# Reading a minibinder against an acidic, methionine-studded release factor surface

The surface covered here is a pair of helical stretches and the loop between them, on a peptide chain release factor domain-containing protein from Bacillales. The sequence shown may be only one domain of it. Release factors help end protein synthesis at stop codons.

No lab measurement stands behind what follows: the structures are computed, and each effect is called from a structure prediction model's interface score. Whether any of these designs binds in reality is unknown.

Target sequence: MKTMLDRLKSIEERYEKLNEYLSDPEVVNDPTKLREYSKEQSDIQETVEVYRQYRAAYDQLNDAKAMLEEKLDAEMRDMVKEEISELTEETERLEDELKILLIPKDPNDNKNVIVEVRGAAGGEEAALFCRKPLPHVQSLC

Starting binder, a 69-residue minibinder: MSKVERAAAKFAEILKKNGLGDALLELFRSIDDVPDDPDEYISFLEERIPDPKAVSMAKLFLKILKKHQ

Folding the sequences together gives this model.
Amino acid sequence: MKTMLDRLKSIEERYEKLNEYLSDPEVVNDPTKLREYSKEQSDIQETVEVYRQYRAAYDQLNDAKAMLEEKLDAEMRDMVKEEISELTEETERLEDELKILLIPKDPNDNKNVIVEVRGAAGGEEAALFCRKPLPHVQSLC
Amino acid sequence: MSKVERAAAKFAEILKKNGLGDALLELFRSIDDVPDDPDEYISFLEERIPDPKAVSMAKLFLKILKKHQ
């Protein structure tokens, strides 16, 4: 997860840079650059949106866990534990979705997302993960 | 005091312990009603509390309270 989070941070930083480029008059007045940057932004937009949801849910999970460190009566403790369970499920779901979104959709579609995953030991799953189009790699997580 | 009111008071104490809570606690004491609409309540908090962590915690306890009304 930490290596994936570093890549997601880089992708979000690229997304913000693309927003900046798409506001630059020199880019806006160059049809080739405008088209290229707009496509790159569109290609990573869903990944960034899901990453932001994951980050928000993860922060809420930590806040809820911090509440349990306080002295709570039994009813309140149960209410907080329910929320922790739901946030745990939500963060796990979003993590799985992010893993799928980071799989390249075709062999040349990885230029906007730097996926440095090698099949470490040369495993077939790692090679498939890096090379398979996304539409039929739905449940590997 | 209702279950919801006890929970709100306890969450306000937690916010206070984290350095976030005196202004929020005084606002709750001066307002007879917590807004039923979560979006109204969140907007109310964001306008009055400059600390994003305090707003984050308040949003979380509101979410929890609404589930248990």

On the target, Asp63, Glu70, Glu82, Glu83 and Glu86 supply negative charge, while Ala64, Met67, Met76 and Met79 offer greasy patches. The starting binder meets them with two helices. From helix 1, Lys10 rests against Met76, Phe11 against Met67 and Ile14 against Glu70, and Lys17 forms a salt bridge with Glu70. From helix 4, Ser56 hydrogen-bonds to Asp63, Leu60 and Ile64 sit among mixed greasy and acidic neighbours, Lys63 and Lys67 pair with glutamates, and His68 hydrogen-bonds to Glu82.

Each trial below is compared with the reference, meaning the best design so far.

## Trial 1: L60T + I64V

Both mutations are on binder helix 4. Together they are predicted to diminish binding, so the starting design stays the reference.

In the reference, Leu60 touches target Asp63, Ala64, Met67 and Glu83, and Ile64 touches Met79 and Glu83. The variant's placement is too uncertain to read new contacts from. Both replacements are smaller, so a loss of greasy surface is a reasonable inference, but the pair can't be split here.

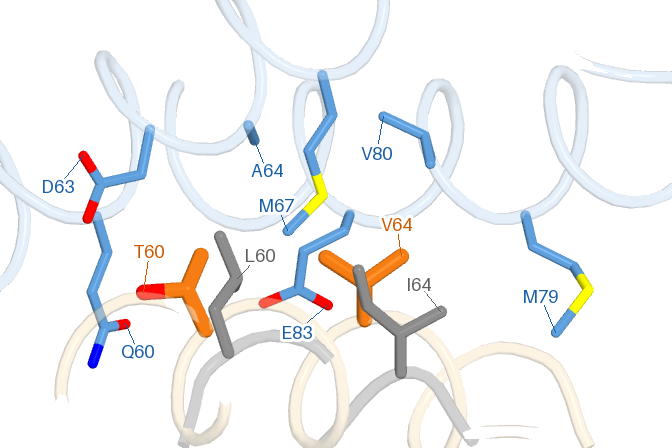
L60T + I64V laid onto the earlier design's pose, with the old side chains gray, the new ones orange and target residues including Asp63, Met67, Met79 and Glu83 blue. Each close-up shows one of several predicted models, with close polar atoms joined by dashes; the text goes by what most predictions agree on, which may be fewer bonds.

## Trial 2: L25F + D37A

One mutation is on helix 2, the other in a loop. The pair is predicted to boost binding, and both are carried forward into a new reference.

Neither position has a steady target contact before or after, so the contacts don't explain the gain. D37A does remove a negative charge from a binder facing an acidic surface, which may help at a distance. That is only an inference, and the two mutations are never separated.

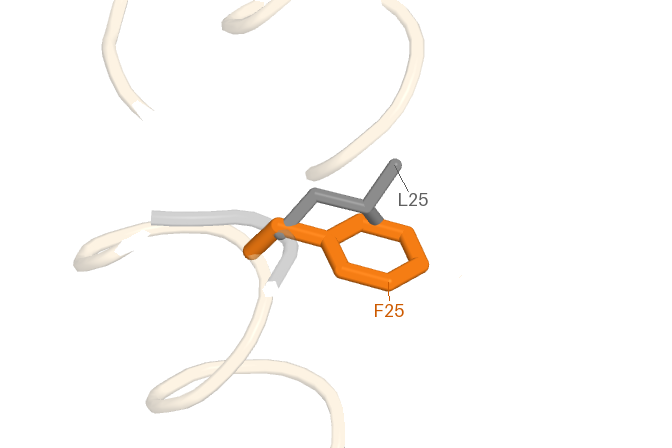
L25F on the binder, with no target residue close enough to be drawn.

## Trial 3: I14R + I64N

Here a helix 1 and a helix 4 isoleucine both become polar. Predicted binding diminishes sharply, and the reference stands.

Ile14 has only light contact with target Met67, Glu70 and Leu72, whereas Ile64 sits firmly against Met79 and Glu83. The variant yields no trustworthy pose. Swapping two greasy side chains for polar ones probably costs contact with the methionines, though the share of each mutation is unknown.

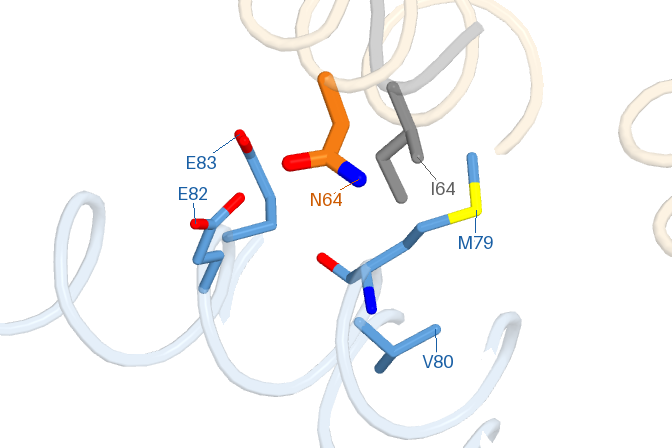
I64N laid onto the earlier design's pose, near target Met79, Val80, Glu82 and Glu83.

## Trial 4: R6H + K10W

Both mutations are on helix 1, and the model expects them to diminish binding. The reference is unchanged.

Arg6 forms a salt bridge with target Glu75, and Lys10 lies against Met76. What replaces those contacts can't be said with confidence. Histidine is mostly uncharged at neutral pH and tryptophan is always so, which suggests that lost positive charge matters in this acidic neighbourhood.

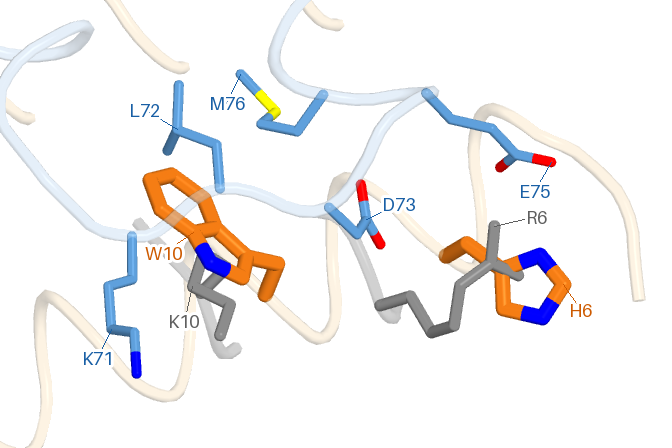
R6H + K10W, near target Lys71, Leu72, Asp73, Glu75 and Met76.

## Trial 5: K63R + I64D

These neighbours on helix 4 change together, and the predicted effect is a large loss of binding. The reference holds.

Lys63 hydrogen-bonds to target Gln60 and forms a salt bridge with Glu83; Ile64 touches Met79 and Glu83. No dependable pose exists for the variant. K63R keeps its positive charge, but I64D puts a negative one where Glu83 is already close, so repulsion is a plausible contributor.

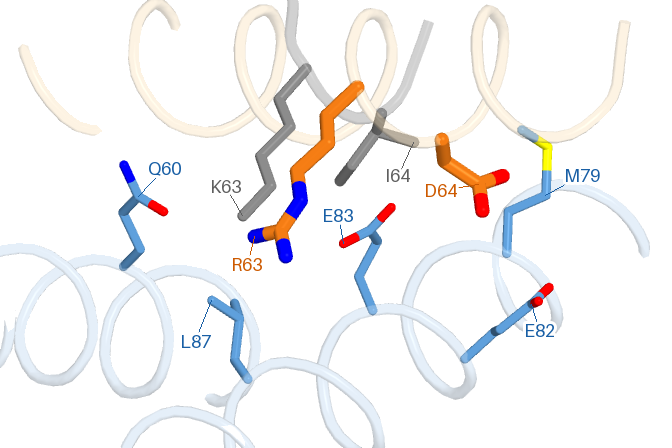
K63R + I64D, near target Gln60, Met79, Glu82, Glu83 and Leu87.

## Trial 6: F11M + K17R

Two more helix 1 positions change, and binding is predicted to diminish. Nothing is carried forward.

In the reference, Phe11 nestles against target Met67 and Met76, while Lys17 forms a salt bridge with Glu70. The variant's interface is not predicted confidently. K17R preserves charge, whereas F11M gives up an aromatic ring between two methionines. That loss may matter, but the trial doesn't isolate it.

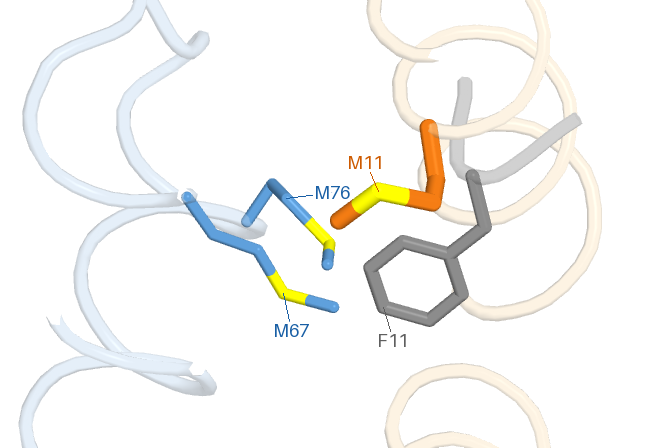
F11M, near target Met67 and Met76.

## Trial 7: K3Y

This single mutation sits near the start of helix 1. It is predicted to diminish binding, leaving the reference in place.

Lys3 lies along target Glu75 and Met79 and forms a salt bridge with Glu75. The model can't place the tyrosine variant reliably. Tyrosine could still meet a methionine, but it carries no positive charge for Glu75, which is the likeliest cost.

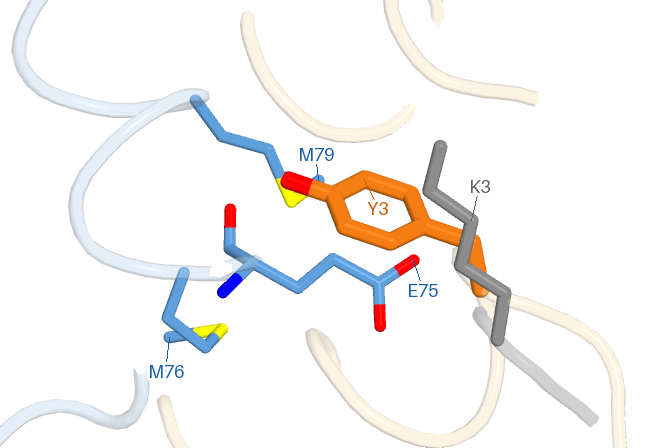
K3Y laid onto the earlier design's pose, near target Glu75, Met76 and Met79.

## Trial 8: K67I

A helix 4 lysine becomes isoleucine, with nothing else altered. The model forecasts much weaker binding, and the reference remains.

Lys67 forms salt bridges with target Glu83 and Glu86. Isoleucine can form neither, and the variant has no pose worth interpreting. Losing a positive charge that serves two glutamates is a straightforward inference for the size of the drop.

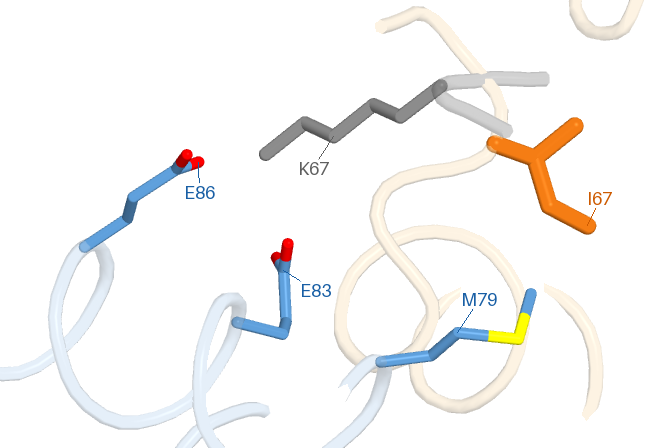
K67I laid onto the earlier design's pose, near target Met79, Glu83 and Glu86.

## Trial 9: S56H + H68L

These mutations fall toward opposite ends of helix 4. As a pair they are predicted to diminish binding, and the reference is kept.

Ser56 hydrogen-bonds to target Asp63; His68 hydrogen-bonds to Glu82 and rests on Met79. The new contacts are unresolved. Leucine can't replace the side-chain hydrogen bond to Glu82, a probable cost, but S56H may contribute too.

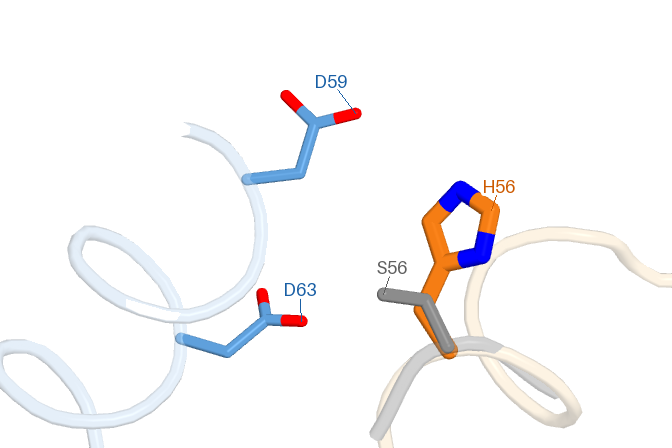
S56H laid onto the earlier design's pose, near target Asp59 and Asp63.

## Trial 10: I64V

Ile64 now changes alone, by the smallest step tried there. Even so, predicted binding falls heavily, and the reference stays.

Ile64 touches target Met79 and Glu83, and the valine variant gives no pose to trust. Valine is equally greasy but one carbon shorter, so the position seems to need isoleucine's full reach. This also makes I64V a suspect in Trial 1, although that trial started from a different reference.

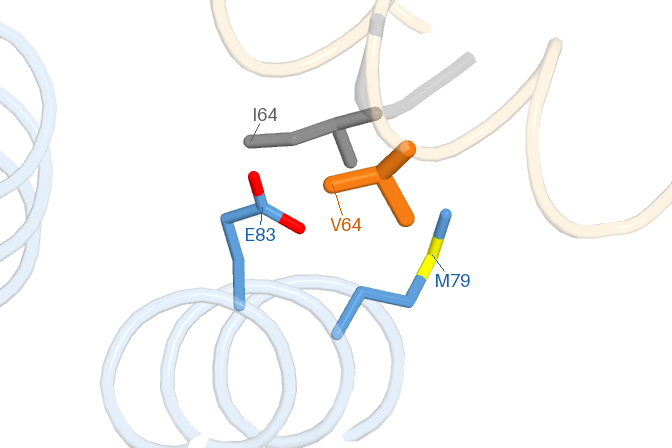
I64V, near target Met79 and Glu83.

## Trial 11: K3L + L60R

One mutation removes a lysine from helix 1, and the other adds an arginine to helix 4. The pair is predicted to diminish binding severely, so the reference is retained.

Lys3 pairs with target Glu75, and Leu60 touches Asp63, Ala64 and Glu83. The resulting interface is uncertain. Arginine might be expected to suit those acids, yet the pair fares badly; giving up the greasy contact with Ala64 may be part of it.

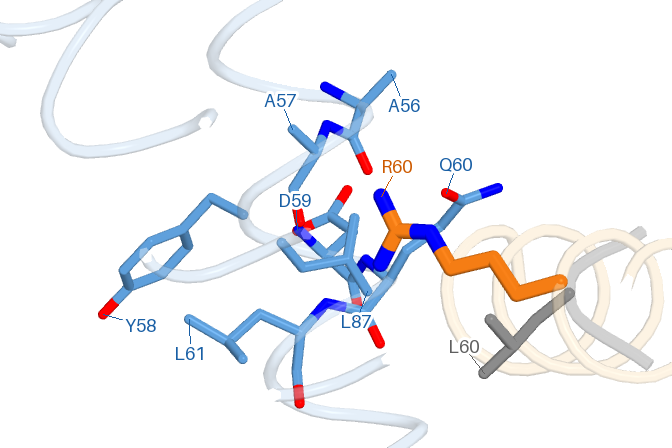
L60R laid onto the earlier design's pose, near target residues including Asp59, Gln60, Leu61 and Leu87.

## Trial 12: L60Y + K67L

Two helix 4 positions change, and a large drop in binding is predicted. The reference is untouched.

Leu60 contacts target Asp63, Ala64 and Glu83, while Lys67 bridges to Glu83 and Glu86. No reliable pose shows what the variant does instead. K67L removes the same charge that K67I did, a likely contributor; what L60Y adds or costs remains open.

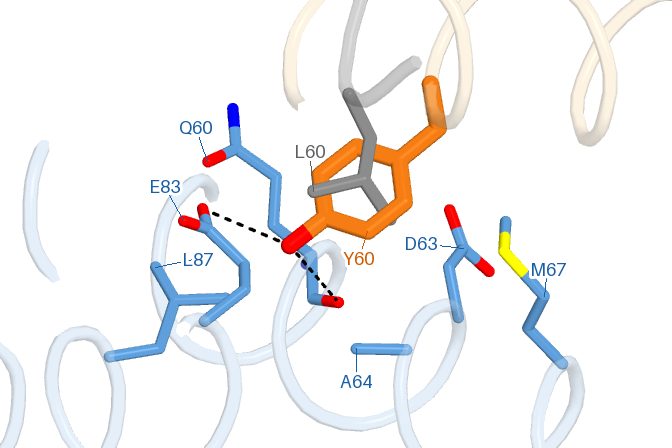
L60Y, near target Gln60, Asp63, Ala64, Met67, Glu83 and Leu87.

## Trial 13: K10L

Lys10 on helix 1 becomes leucine, on its own. Binding is predicted to diminish, and the reference stands.

Lys10 rests against target Met76, but Leu10 has no steady contact. The whole pose shifts: Lys3 leaves Glu75, and Phe11 leaves both Met67 and Met76. A greasy residue facing methionine sounds favourable, so the contacts show what is lost without explaining why the binder moves.

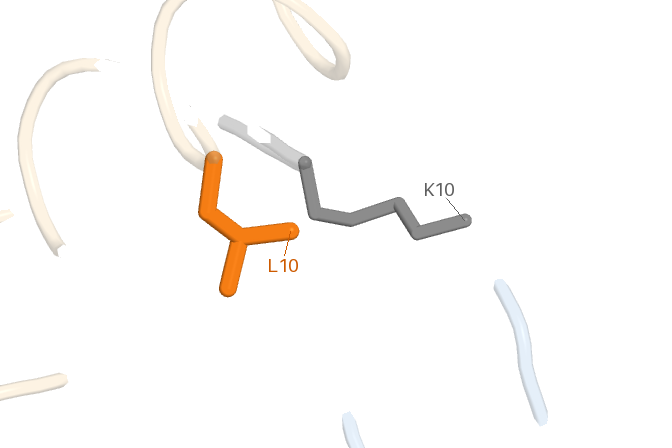
K10L, with the old binder laid onto the new pose and no target residue close enough to be drawn.

## Trial 14: K3Q

Lys3 becomes glutamine, again as a lone mutation. The prediction is diminished binding, with no change of reference.

The lysine's partners are target Glu75, through a salt bridge, and Met79. Glutamine is polar and fairly long but neutral. With K3Y also predicted to be worse, the missing charge is the simplest shared inference, even though this variant's pose is unclear.

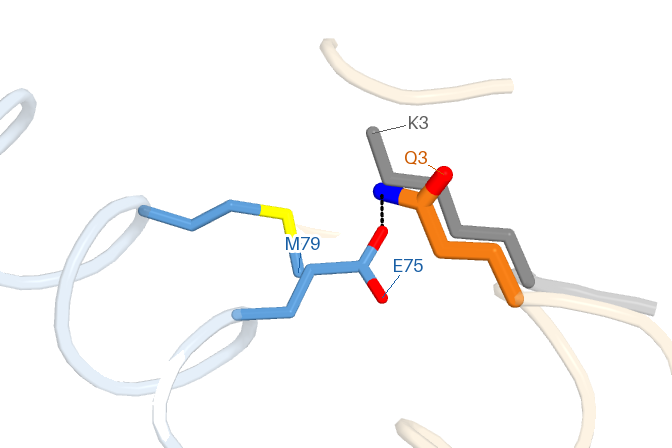
K3Q, near target Glu75 and Met79.

## Trial 15: K10E + I64R

Helix 1 gains an acid and helix 4 gains a base. Together they are predicted to diminish binding, and the reference persists.

Lys10 sits on target Met76, and Ile64 on Met79 and Glu83. The model offers no firm replacement contacts. I64R swaps a greasy side chain for a charged one beside Met79, a plausible cost; K10E, which adds negative charge near an acidic surface, may share it.

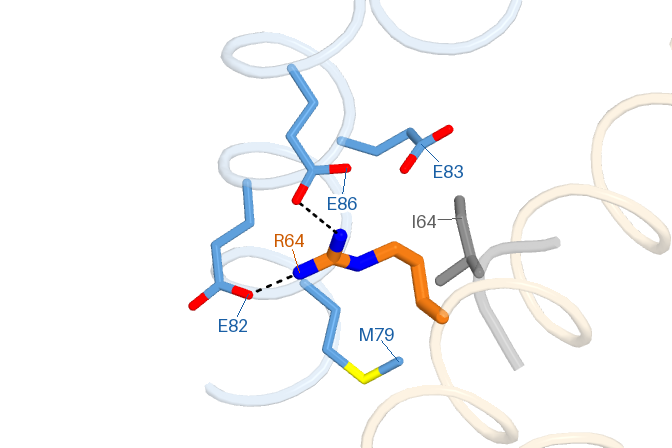
I64R, near target Met79, Glu82, Glu83 and Glu86.

## Trial 16: A12T

A small helix 1 alanine becomes threonine. This single mutation is predicted to boost binding strongly, and it is carried forward into a new reference.

Residue 12 has no steady target contact before or after, but the pose shifts. Lys3 leaves target Glu75, Lys10 leaves Met76 and Phe11 leaves Met67. In exchange, helix 2 engages: Leu20 lies against Glu70, the backbone of Gly21 hydrogen-bonds to Glu70, and Leu24 meets Met67. The contacts describe the new arrangement but not how threonine brings it about.

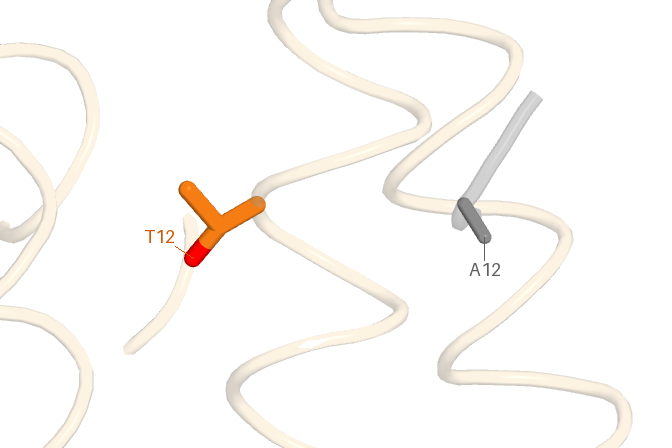
A12T, with the old binder laid onto the new pose and no target residue close enough to be drawn.

## Trial 17: L20F

Leu20, on helix 2, becomes phenylalanine. Predicted binding is essentially unchanged, so the reference keeps its leucine.

Both side chains rest against target Glu70. Phenylalanine is larger and aromatic, yet it gains no new contact, which fits the flat result.

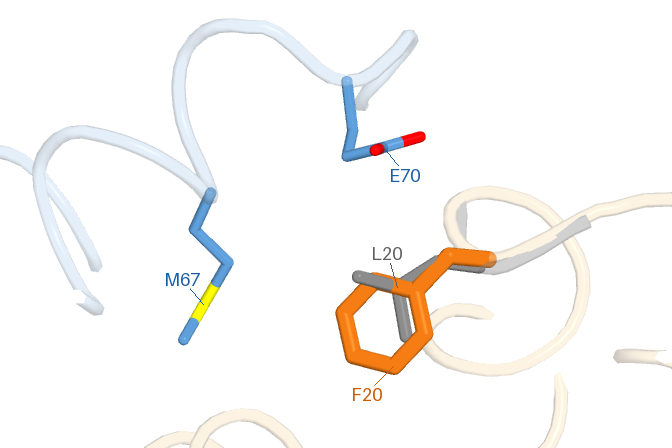
L20F, near target Met67 and Glu70.

## The final design

The best design is the reference set in Trial 16, carrying L25F + D37A + A12T. Its binding is predicted to be far stronger than the start's, with a confidently modelled interface.

Final binder sequence: MSKVERAAAKFTEILKKNGLGDALFELFRSIDDVPDAPDEYISFLEERIPDPKAVSMAKLFLKILKKHQ

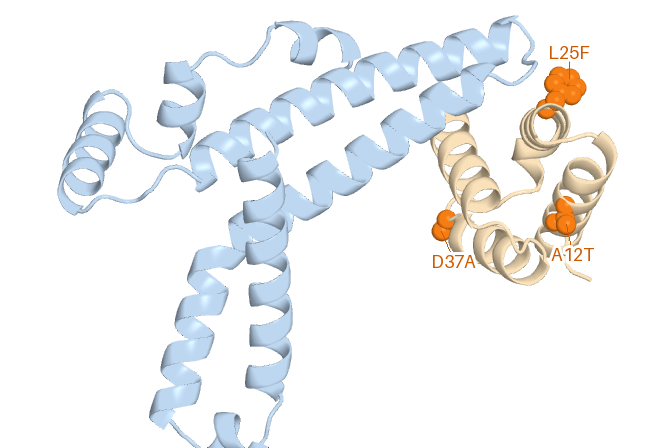
The whole final complex, with the target pale blue, the binder pale orange and the side chains that differ from the start as orange spheres.

## What this target wants from a binder

The predictions favor greasy side chains over the target's methionines, ringed by positive charge for its acids. In the final model, helices 2 and 4 carry the interface.

On helix 4, Ile64 meets Met79, Val80 and Glu83. Keep it: valine alone is predicted to be much worse, and asparagine, aspartate and arginine fare badly in pairs. Leu60 reaches Met67 and Ala64; threonine, arginine and tyrosine all accompany losses there, though never alone. Lys67 should stay positive for Glu83 and Glu86, since isoleucine alone costs a lot. Lys63, Ser56 and His68 have polar partners worth preserving, but the evidence from their paired mutations is weaker.

On helix 2, Leu20 tolerates phenylalanine, and Leu24, Phe25 and Phe28 cover Met67, Met76 and Met79. Phe25 touches Met76 only in the final pose, so a residue without contact in one model may gain one after a shift.

On helix 1, replacing Lys3 or Lys10 is predicted to hurt, but those tests precede the shift, and neither residue has a listed contact in the final model. Treat that advice as tied to the earlier pose.

Avoid trimming the greasy core, placing acids against this acidic surface, or trading away lysines that pair with glutamates. And don't dismiss positions away from the interface: A12T touches nothing on the target, yet accompanies the largest predicted gain.